# Designing a minibinder for a lipocalin-like protein

The target is a lipocalin-like domain-containing protein from Flavobacteriaceae.

Target sequence: MRPLYTLILCLALFGCKDKIVKSDLNFITGYWEIEKVTLPDGSKKEYPVNTSIDYMEVNNLMGFRKKVQPKFNGTYDTSNDAELFTIYERDGVFFMNYKTELSEWQEKIVSLSKNNLSLKSEDNITYHYKRFEPININ

Starting binder sequence: NLELEKKRKKEKAIIKYVIWLSKRQLAKSDSEEAKKRLREIKAELEELLEQISDEDIDEKEVEKIRKKEKKYAKEGEKIAEADKARAKAKAAQQ

Predicted structure:
């Protein structure tokens, strides 16, 4: 039981990172809470629970992102400042290209699953989000 | 008893959510008085969370817990609004 099962377990732990495919992009839609960042030197900084929630929608490689603030009464304060984005693929990697009236920037989608989203900025900061599930208080 | 269990699970989820909101407001608040009250509210909600987690709880107790949770959520909202008003007033002084 020892060496064979140990090898199998190690292979499962080292399993290939899941490649993001176009159909996975639908996971982006929803609410996201920042959990931590990875700085360019590889060190990690955890964010306090008081950070804003991002709401994103994606449809047909186009979408928007906006900050929301959940309230004790079950509603959300939202900003009027939605950031529009498009998604494009280059060499098997997906990028979100943001454009507002004042600026344009992009983020690389490093990982994406039902409950996790990691985006890498042009400054090589990786933002790690976990899905935030809204609750119906009514 | 399916309806009771559904009601219990819903209230449990709401209590967890209000605890999470209390932690967020606690981290944001610039008022020591508000922080102290938020810590008290969070502790009371944590006790309610323990109570609502008992699967043998009856409907009367679920409703008592729900009423207490709603009272604490209202207090949390008032604190959040006061914190926002203070922050807005402070920004206007600059």
């Amino acid at each position: 039981m020892r060496p064979l099962y140990t090898l199998i377990l190690c292979l499962a732990l080292f399993g290939c990172k899941d490649k993001i495919v176009k159909s996975d992009l639908n996971f982006i839609t929803g609410y996201w809470e920042i959990e931590k960042v990875t700085l360019p030197d590889g060190s990690k900084k955890e964010y306090p629970v008081n950070t804003s929630i991002d709401y994103m929608e994606v449809n047909n490689l186009m979408g928007f992102r906006k900050k929301v603030q959940p309230k004790f009464n079950g509603t959300y304060d939202t900003s009027n400042d939605a950031e529009l984005f498009t998604i494009y693929e280059r060499d098997g990697v997906f990028f979100m290209n943001y454009k507002t009236e004042l600026s344009e920037w992009q983020e690389k989608i490093v990982s994406l699953s039902k409950n996790n989203l990691s985006l890498k900025s042009e400054d090589n900061i990786t933002y790690h989000y976990k899905r935030f599930e809204p609750i119906n208080i009514n | 008893n399916l309806e009771l269990e559904k009601k219990r699970k819903k209230e449990k989820a709401i209590i967890k959510y209000v605890i999470w909101l209390s932690k967020r407001q606690l981290a944001k608040s610039d008022s020591e008085e508000a922080k102290k009250r938020l810590r008290e509210i969070k502790a009371e909600l944590e006790e309610l969370l323990e109570q609502i987690s008992d699967e043998d709880i009856d409907e009367k107790e679920v409703e008592k817990i729900r009423k207490k949770e709603k009272k604490y959520a209202k207090e949390g909202e008032k604190i959040a609004e006061a914190d926002k008003a203070r922050a807005k007033a402070k920004a206007a002084q600059q």

None of these binders was made or assayed, so every structure and binding effect is a prediction.

## Trial 1

Q: What happens on mutating leucine 21 to tyrosine in the binder's first helix?

A: The mutation is predicted to be damaging. Leu21 rests against the target's Pro70, Lys71 and Phe72, whereas the tyrosine variant has no reliable bound structure, perhaps because the ring is too large. The parent sequence, meaning the best design so far, stays unchanged.

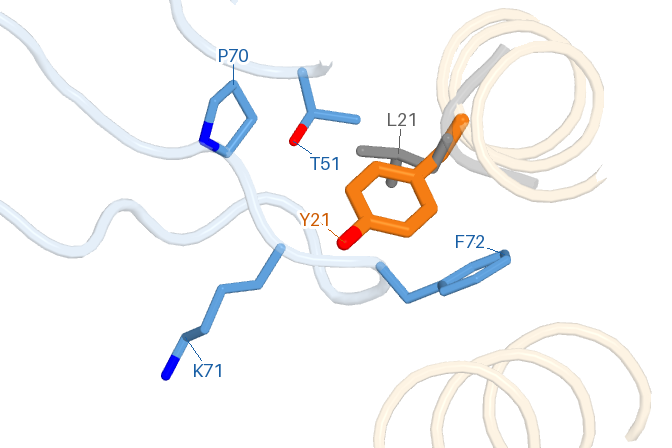
Leucine 21 to tyrosine, with the old side chain gray, the new one orange, and target residues Thr51, Pro70, Lys71 and Phe72 blue. Throughout, dashed lines are the polar contacts of just the one model drawn; the text counts only contacts that most of the models share.

## Trial 2

Q: What about isoleucine 14 to tryptophan together with tryptophan 20 to lysine, both in helix 1?

A: The pair is predicted to be advantageous and enters the parent sequence. Trp14 keeps isoleucine's contacts with target Ile135 and Ile137 and adds Asn73 and Gly74. Lys20 gives up target Ile53 and Pro70, keeps Phe132 and forms a salt bridge with Glu33, despite the positive Lys130 nearby. Binder Tyr17 also gains a hydrogen bond to the target's Lys71 backbone. This trial alone cannot divide the credit.

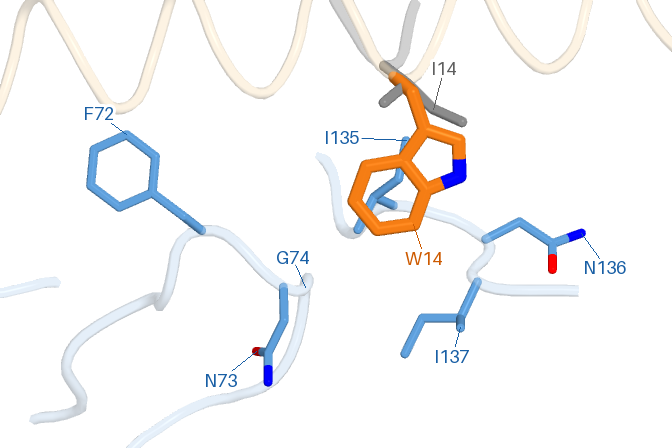
Isoleucine 14 to tryptophan, beside target Asn73, Gly74, Ile135 and Ile137.

## Trial 3

Q: How does alanine 73 to valine, in the binder's third helix, fare?

A: It is predicted to be tolerated, with no clear gain. Ala73 only grazes target Phe72, while valine reaches both Phe72 and Asn73. That added contact appears to count for little, and alanine stays.

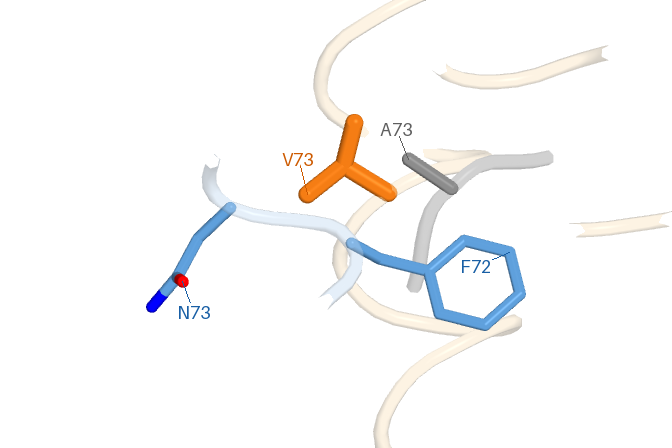
Alanine 73 to valine, near target Phe72 and Asn73.

## Trial 4

Q: What follows from changing lysine 10 to arginine in helix 1?

A: The variant is about as likely to bind as the parent sequence, by the model. Lys10 lies against the target's last residue, Asn138. Arginine keeps the positive charge but only brushes that residue, and it is not carried forward.

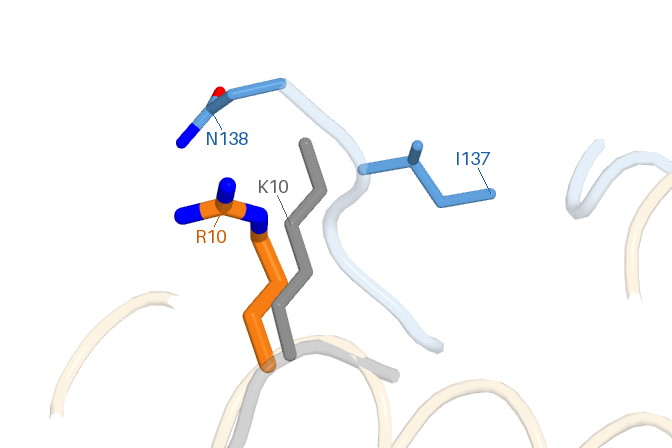
Lysine 10 to arginine, with target Ile137 and Asn138.

## Trial 5

Q: How does the binder respond to tyrosine 17 to glutamate in helix 1?

A: It is expected to be a much weaker binder. Tyr17 hydrogen-bonds to the target's Lys71 backbone and lies against Phe72, Gly74, Phe132 and Ile135. Glutamate keeps only the last two contacts, and its charge probably suits this largely nonpolar surface poorly. Tyrosine is retained.

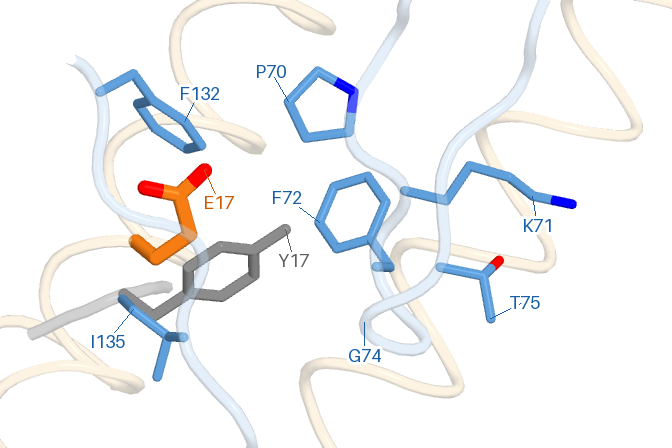
Tyrosine 17 to glutamate, among target Lys71, Phe72, Gly74, Phe132 and Ile135.

## Trial 6

Q: Back at binder position 10, what does lysine 10 to histidine do?

A: The two designs are about level by the score, so lysine stays. The shorter, mostly neutral histidine hardly reaches target Asn138. As with arginine, loosening this contact seems to cost little, perhaps because chain ends are often mobile.

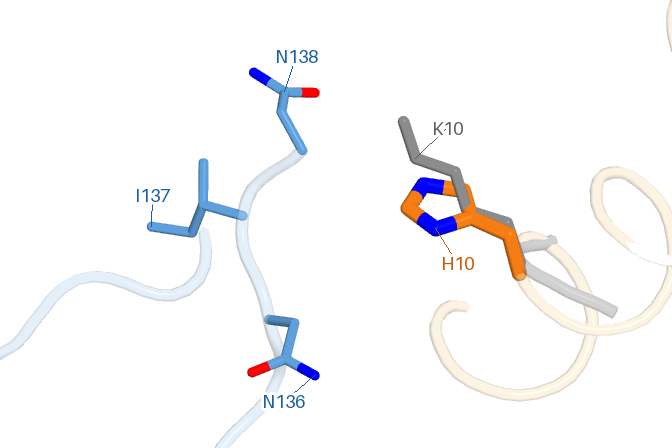
Lysine 10 to histidine, near target Asn136, Ile137 and Asn138.

## Trial 7

Q: What if helix 1 takes both tryptophan 14 to isoleucine and tyrosine 17 to glutamine?

A: This design is far less likely to bind, by the model, and neither mutation is kept. Ile14 holds target Ile135 and Ile137 but loses Asn73 and Gly74. Gln17 loses the backbone hydrogen bond and touches only target Phe132. Trial 5 casts suspicion on the loss of tyrosine, although the two mutations are not separated here.

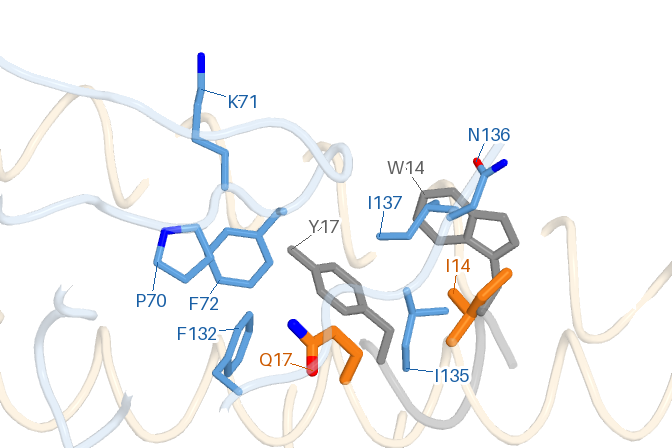
Tyrosine 17 to glutamine and tryptophan 14 to isoleucine, with target Lys71, Phe72, Phe132, Ile135 and Ile137.

## Trial 8

Q: And tyrosine 17 to glutamine on its own?

A: It is predicted to be severely damaging, so Tyr17 remains. The variant cannot be placed on the target with confidence, leaving no new contacts to inspect. Since both a charged and a neutral replacement fare badly, the likely common cause is the loss of tyrosine's ring and its hydrogen bond to target Lys71.

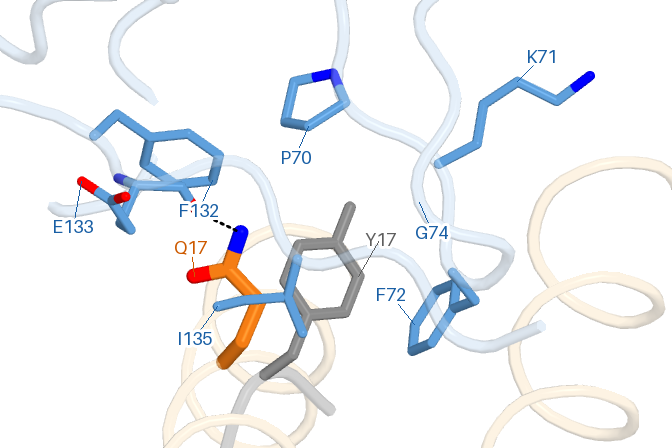
Tyrosine 17 to glutamine, beside target Lys71, Phe72, Gly74, Phe132 and Ile135.

## Trial 9

Q: Further along helix 1, what is the effect of arginine 24 to alanine?

A: The variant is inferior by the score and is set aside. Arg24 forms a salt bridge with target Glu33 and leans on Ile53 and Pro70, while alanine merely skims Val49 and Asn50. Binder Tyr17 also loses contact with target Phe72. Charge and packing disappear together, so either could explain the result.

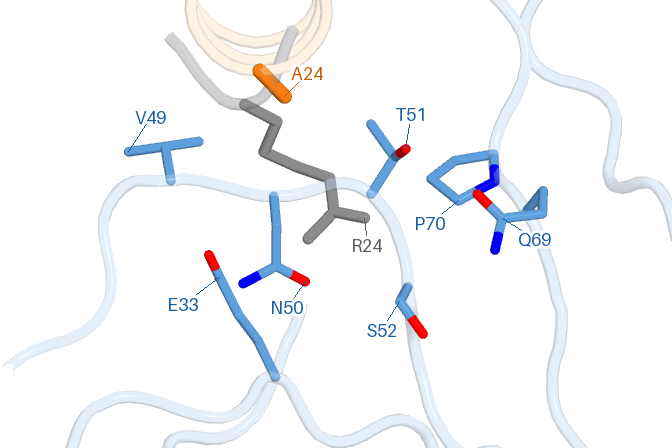
Arginine 24 to alanine, with target Glu33, Val49, Asn50 and Pro70.

## Trial 10

Q: What comes of pairing alanine 27 to methionine in helix 1 with alanine 73 to phenylalanine in helix 3?

A: A much weaker binder is expected, and both alanines stay. Ala27 makes only faint contact with target Val49, as Ala73 does with target Phe72. The double mutant yields no trustworthy complex. Crowding by either larger side chain is plausible, but neither can be singled out.

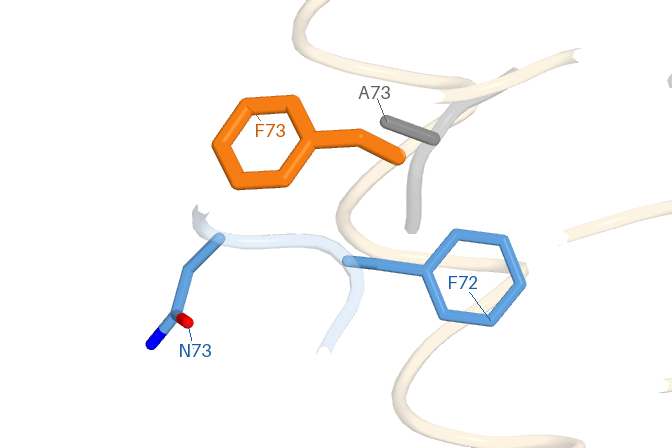
Alanine 73 to phenylalanine, next to target Phe72 and Asn73.

## Trial 11

Q: How does arginine 24 to methionine compare with the parent sequence?

A: It is superior by the score and is carried forward. Methionine gives up the salt bridge with target Glu33, but keeps Ile53 and Pro70 and adds Asn50 and Ser52. Binder Lys28 also settles against target Thr51. Read alongside the alanine variant, this suggests that position 24 needs a side chain long enough to pack more than it needs a charge.

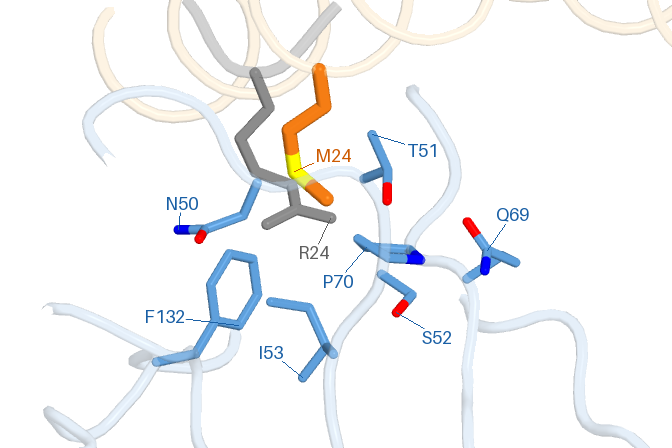
Arginine 24 to methionine, among target Asn50, Ser52, Ile53 and Pro70.

## Trial 12

Q: What does alanine 73 to arginine do in helix 3?

A: The design is more likely to bind, by the model, and becomes the parent sequence. Arg73 lies against target Phe72, which binder Ala80 now contacts too. Binder Glu77 loses its contact with target Lys71, while binder Glu81 is no longer close to the like-charged target Asp77. Valine also reached Phe72 without benefit, so the gain may come from the added positive charge or these neighboring shifts.

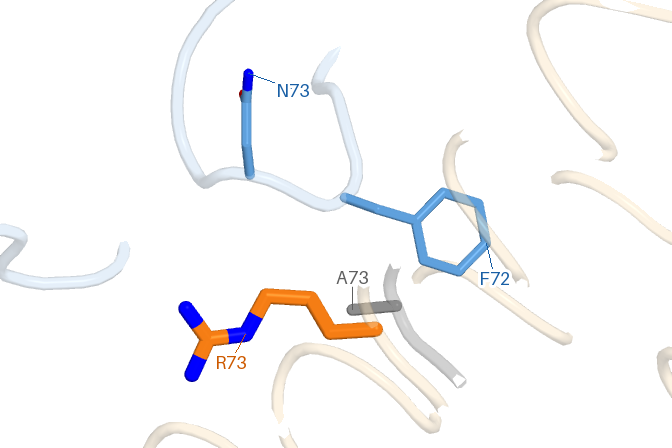
Alanine 73 to arginine, beside target Phe72 and Asn73.

## Trial 13

Q: What is the outcome of leucine 21 to tryptophan in helix 1?

A: The mutation is predicted to be highly damaging, and leucine is kept. Its fit against target Pro70, Lys71 and Phe72 gives way to a complex too uncertain to interpret. Together with the tyrosine result, this suggests too little room for a large aromatic ring.

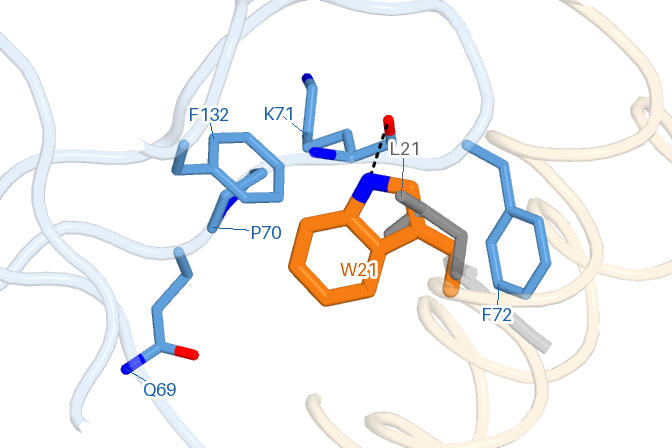
Leucine 21 to tryptophan, near target Pro70, Lys71 and Phe72.

## Trial 14

Q: How does glutamate 77 to leucine, in helix 3, turn out?

A: It is predicted to be tolerated but is not adopted. Glu77 touches target Phe72 and Asn73, whereas leucine touches Lys71 and Asn73. Binder Lys10 also gains a hydrogen bond to the target's Asn138 backbone. The negative charge at position 77 seems dispensable.

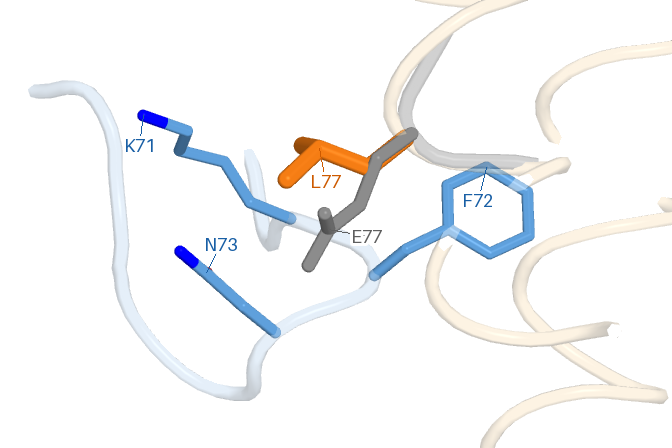
Glutamate 77 to leucine, with target Lys71, Phe72 and Asn73.

## Trial 15

Q: What happens with lysine 20 to leucine in helix 1?

A: The variant is far inferior by the score, so Lys20 stays. Leucine still meets target Phe132 and removes the like-charge pairing with Lys130, but it cannot form the salt bridge to Glu33. Contacts shift around binder Trp14 and Tyr17, and binder Lys84 loses its salt bridge to target Asp77. Attraction to Glu33 probably outweighs repulsion from Lys130.

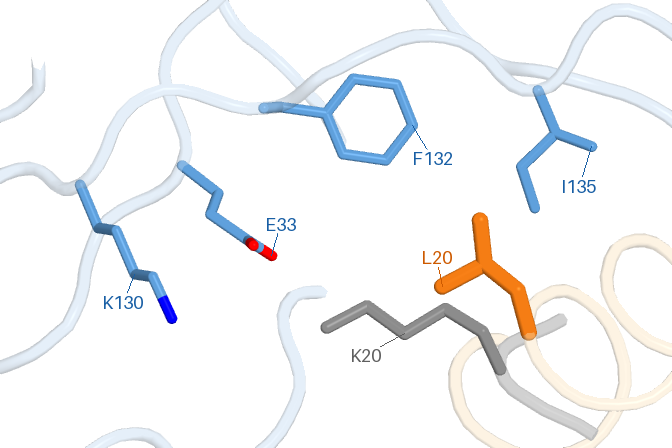
Lysine 20 to leucine, among target Glu33, Lys130, Phe132 and Ile135.

## Trial 16

Q: What does tryptophan 14 to isoleucine do by itself?

A: Binding is expected to be about as strong as before, and Trp14 stays. Tryptophan contacts target Asn73 and Ile135 in this parent sequence, while isoleucine contacts Ile137, as does binder Arg73 after the mutation. Either hydrophobic residue seems to serve. This hints that the mutation at position 20 mattered more in trial 2, although the surrounding sequence has since changed.

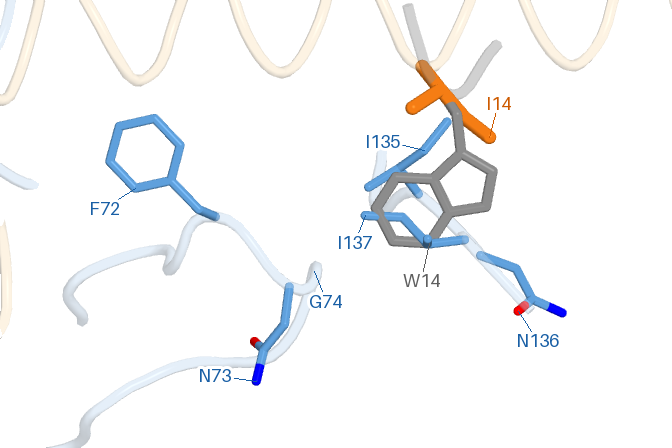
Tryptophan 14 to isoleucine, beside target Asn73, Ile135 and Ile137.

## Trial 17

Q: What results from valine 18 to isoleucine in helix 1?

A: The design is comparable to the parent sequence by the score. Both branched side chains sit against target Phe72, and the extra carbon finds no new partner. Valine is retained.

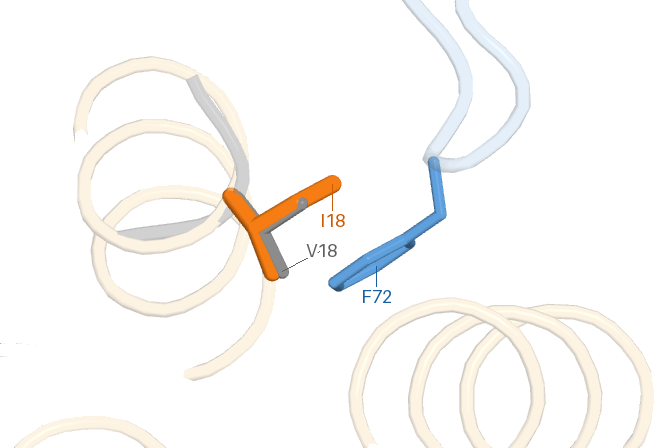
Valine 18 to isoleucine, next to target Phe72.

## Trial 18

Q: How does lysine 23 to leucine, also in helix 1, fare?

A: It is predicted to be tolerated, without benefit, so lysine remains. Either residue makes only glancing contact with target Val49, which suggests a position at the edge of the interface.

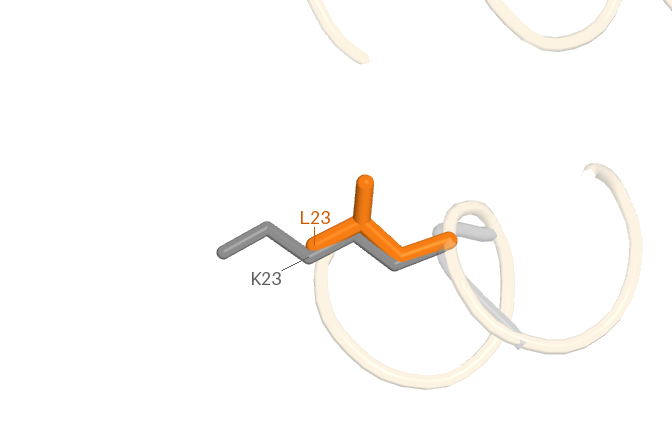
Lysine 23 to leucine, with no target residue near enough to be drawn.

## What the target wants

The best design overall comes from trial 12 and is expected to be a far stronger binder than the start. It carries isoleucine 14 to tryptophan, tryptophan 20 to lysine, arginine 24 to methionine and alanine 73 to arginine, and its interface is predicted with confidence.

Final binder sequence: NLELEKKRKKEKAWIKYVIKLSKMQLAKSDSEEAKKRLREIKAELEELLEQISDEDIDEKEVEKIRKKEKKYRKEGEKIAEADKARAKAKAAQQ

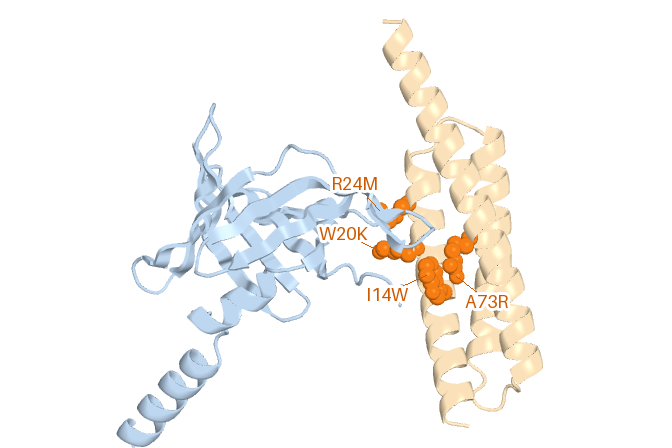
The whole final complex, with the target pale blue, the binder pale orange and the side chains that differ from the start as orange spheres.

The predictions favor an interface carried by four positions on binder helix 1. Position 17 suits tyrosine, which spreads over target Phe72, Gly74, Phe132 and Ile135 and hydrogen-bonds to the Lys71 backbone. Position 20 suits lysine, paired with target Glu33. Position 21 suits leucine, fitted against target Pro70, Lys71 and Phe72. Position 24 suits a long, flexible, nonpolar side chain such as methionine, reaching target Ile53 and Pro70.

Around this core, they favor arginine at binder position 73, beside target Phe72. They accept tryptophan or isoleucine at binder position 14 and valine or isoleucine at 18, and are largely indifferent to the mutations tried at 10, 23 and 77.

The predictions argue against glutamate or glutamine at binder position 17, leucine at 20, large aromatic rings at 21, alanine at 24, and the combination of methionine at 27 with phenylalanine at 73.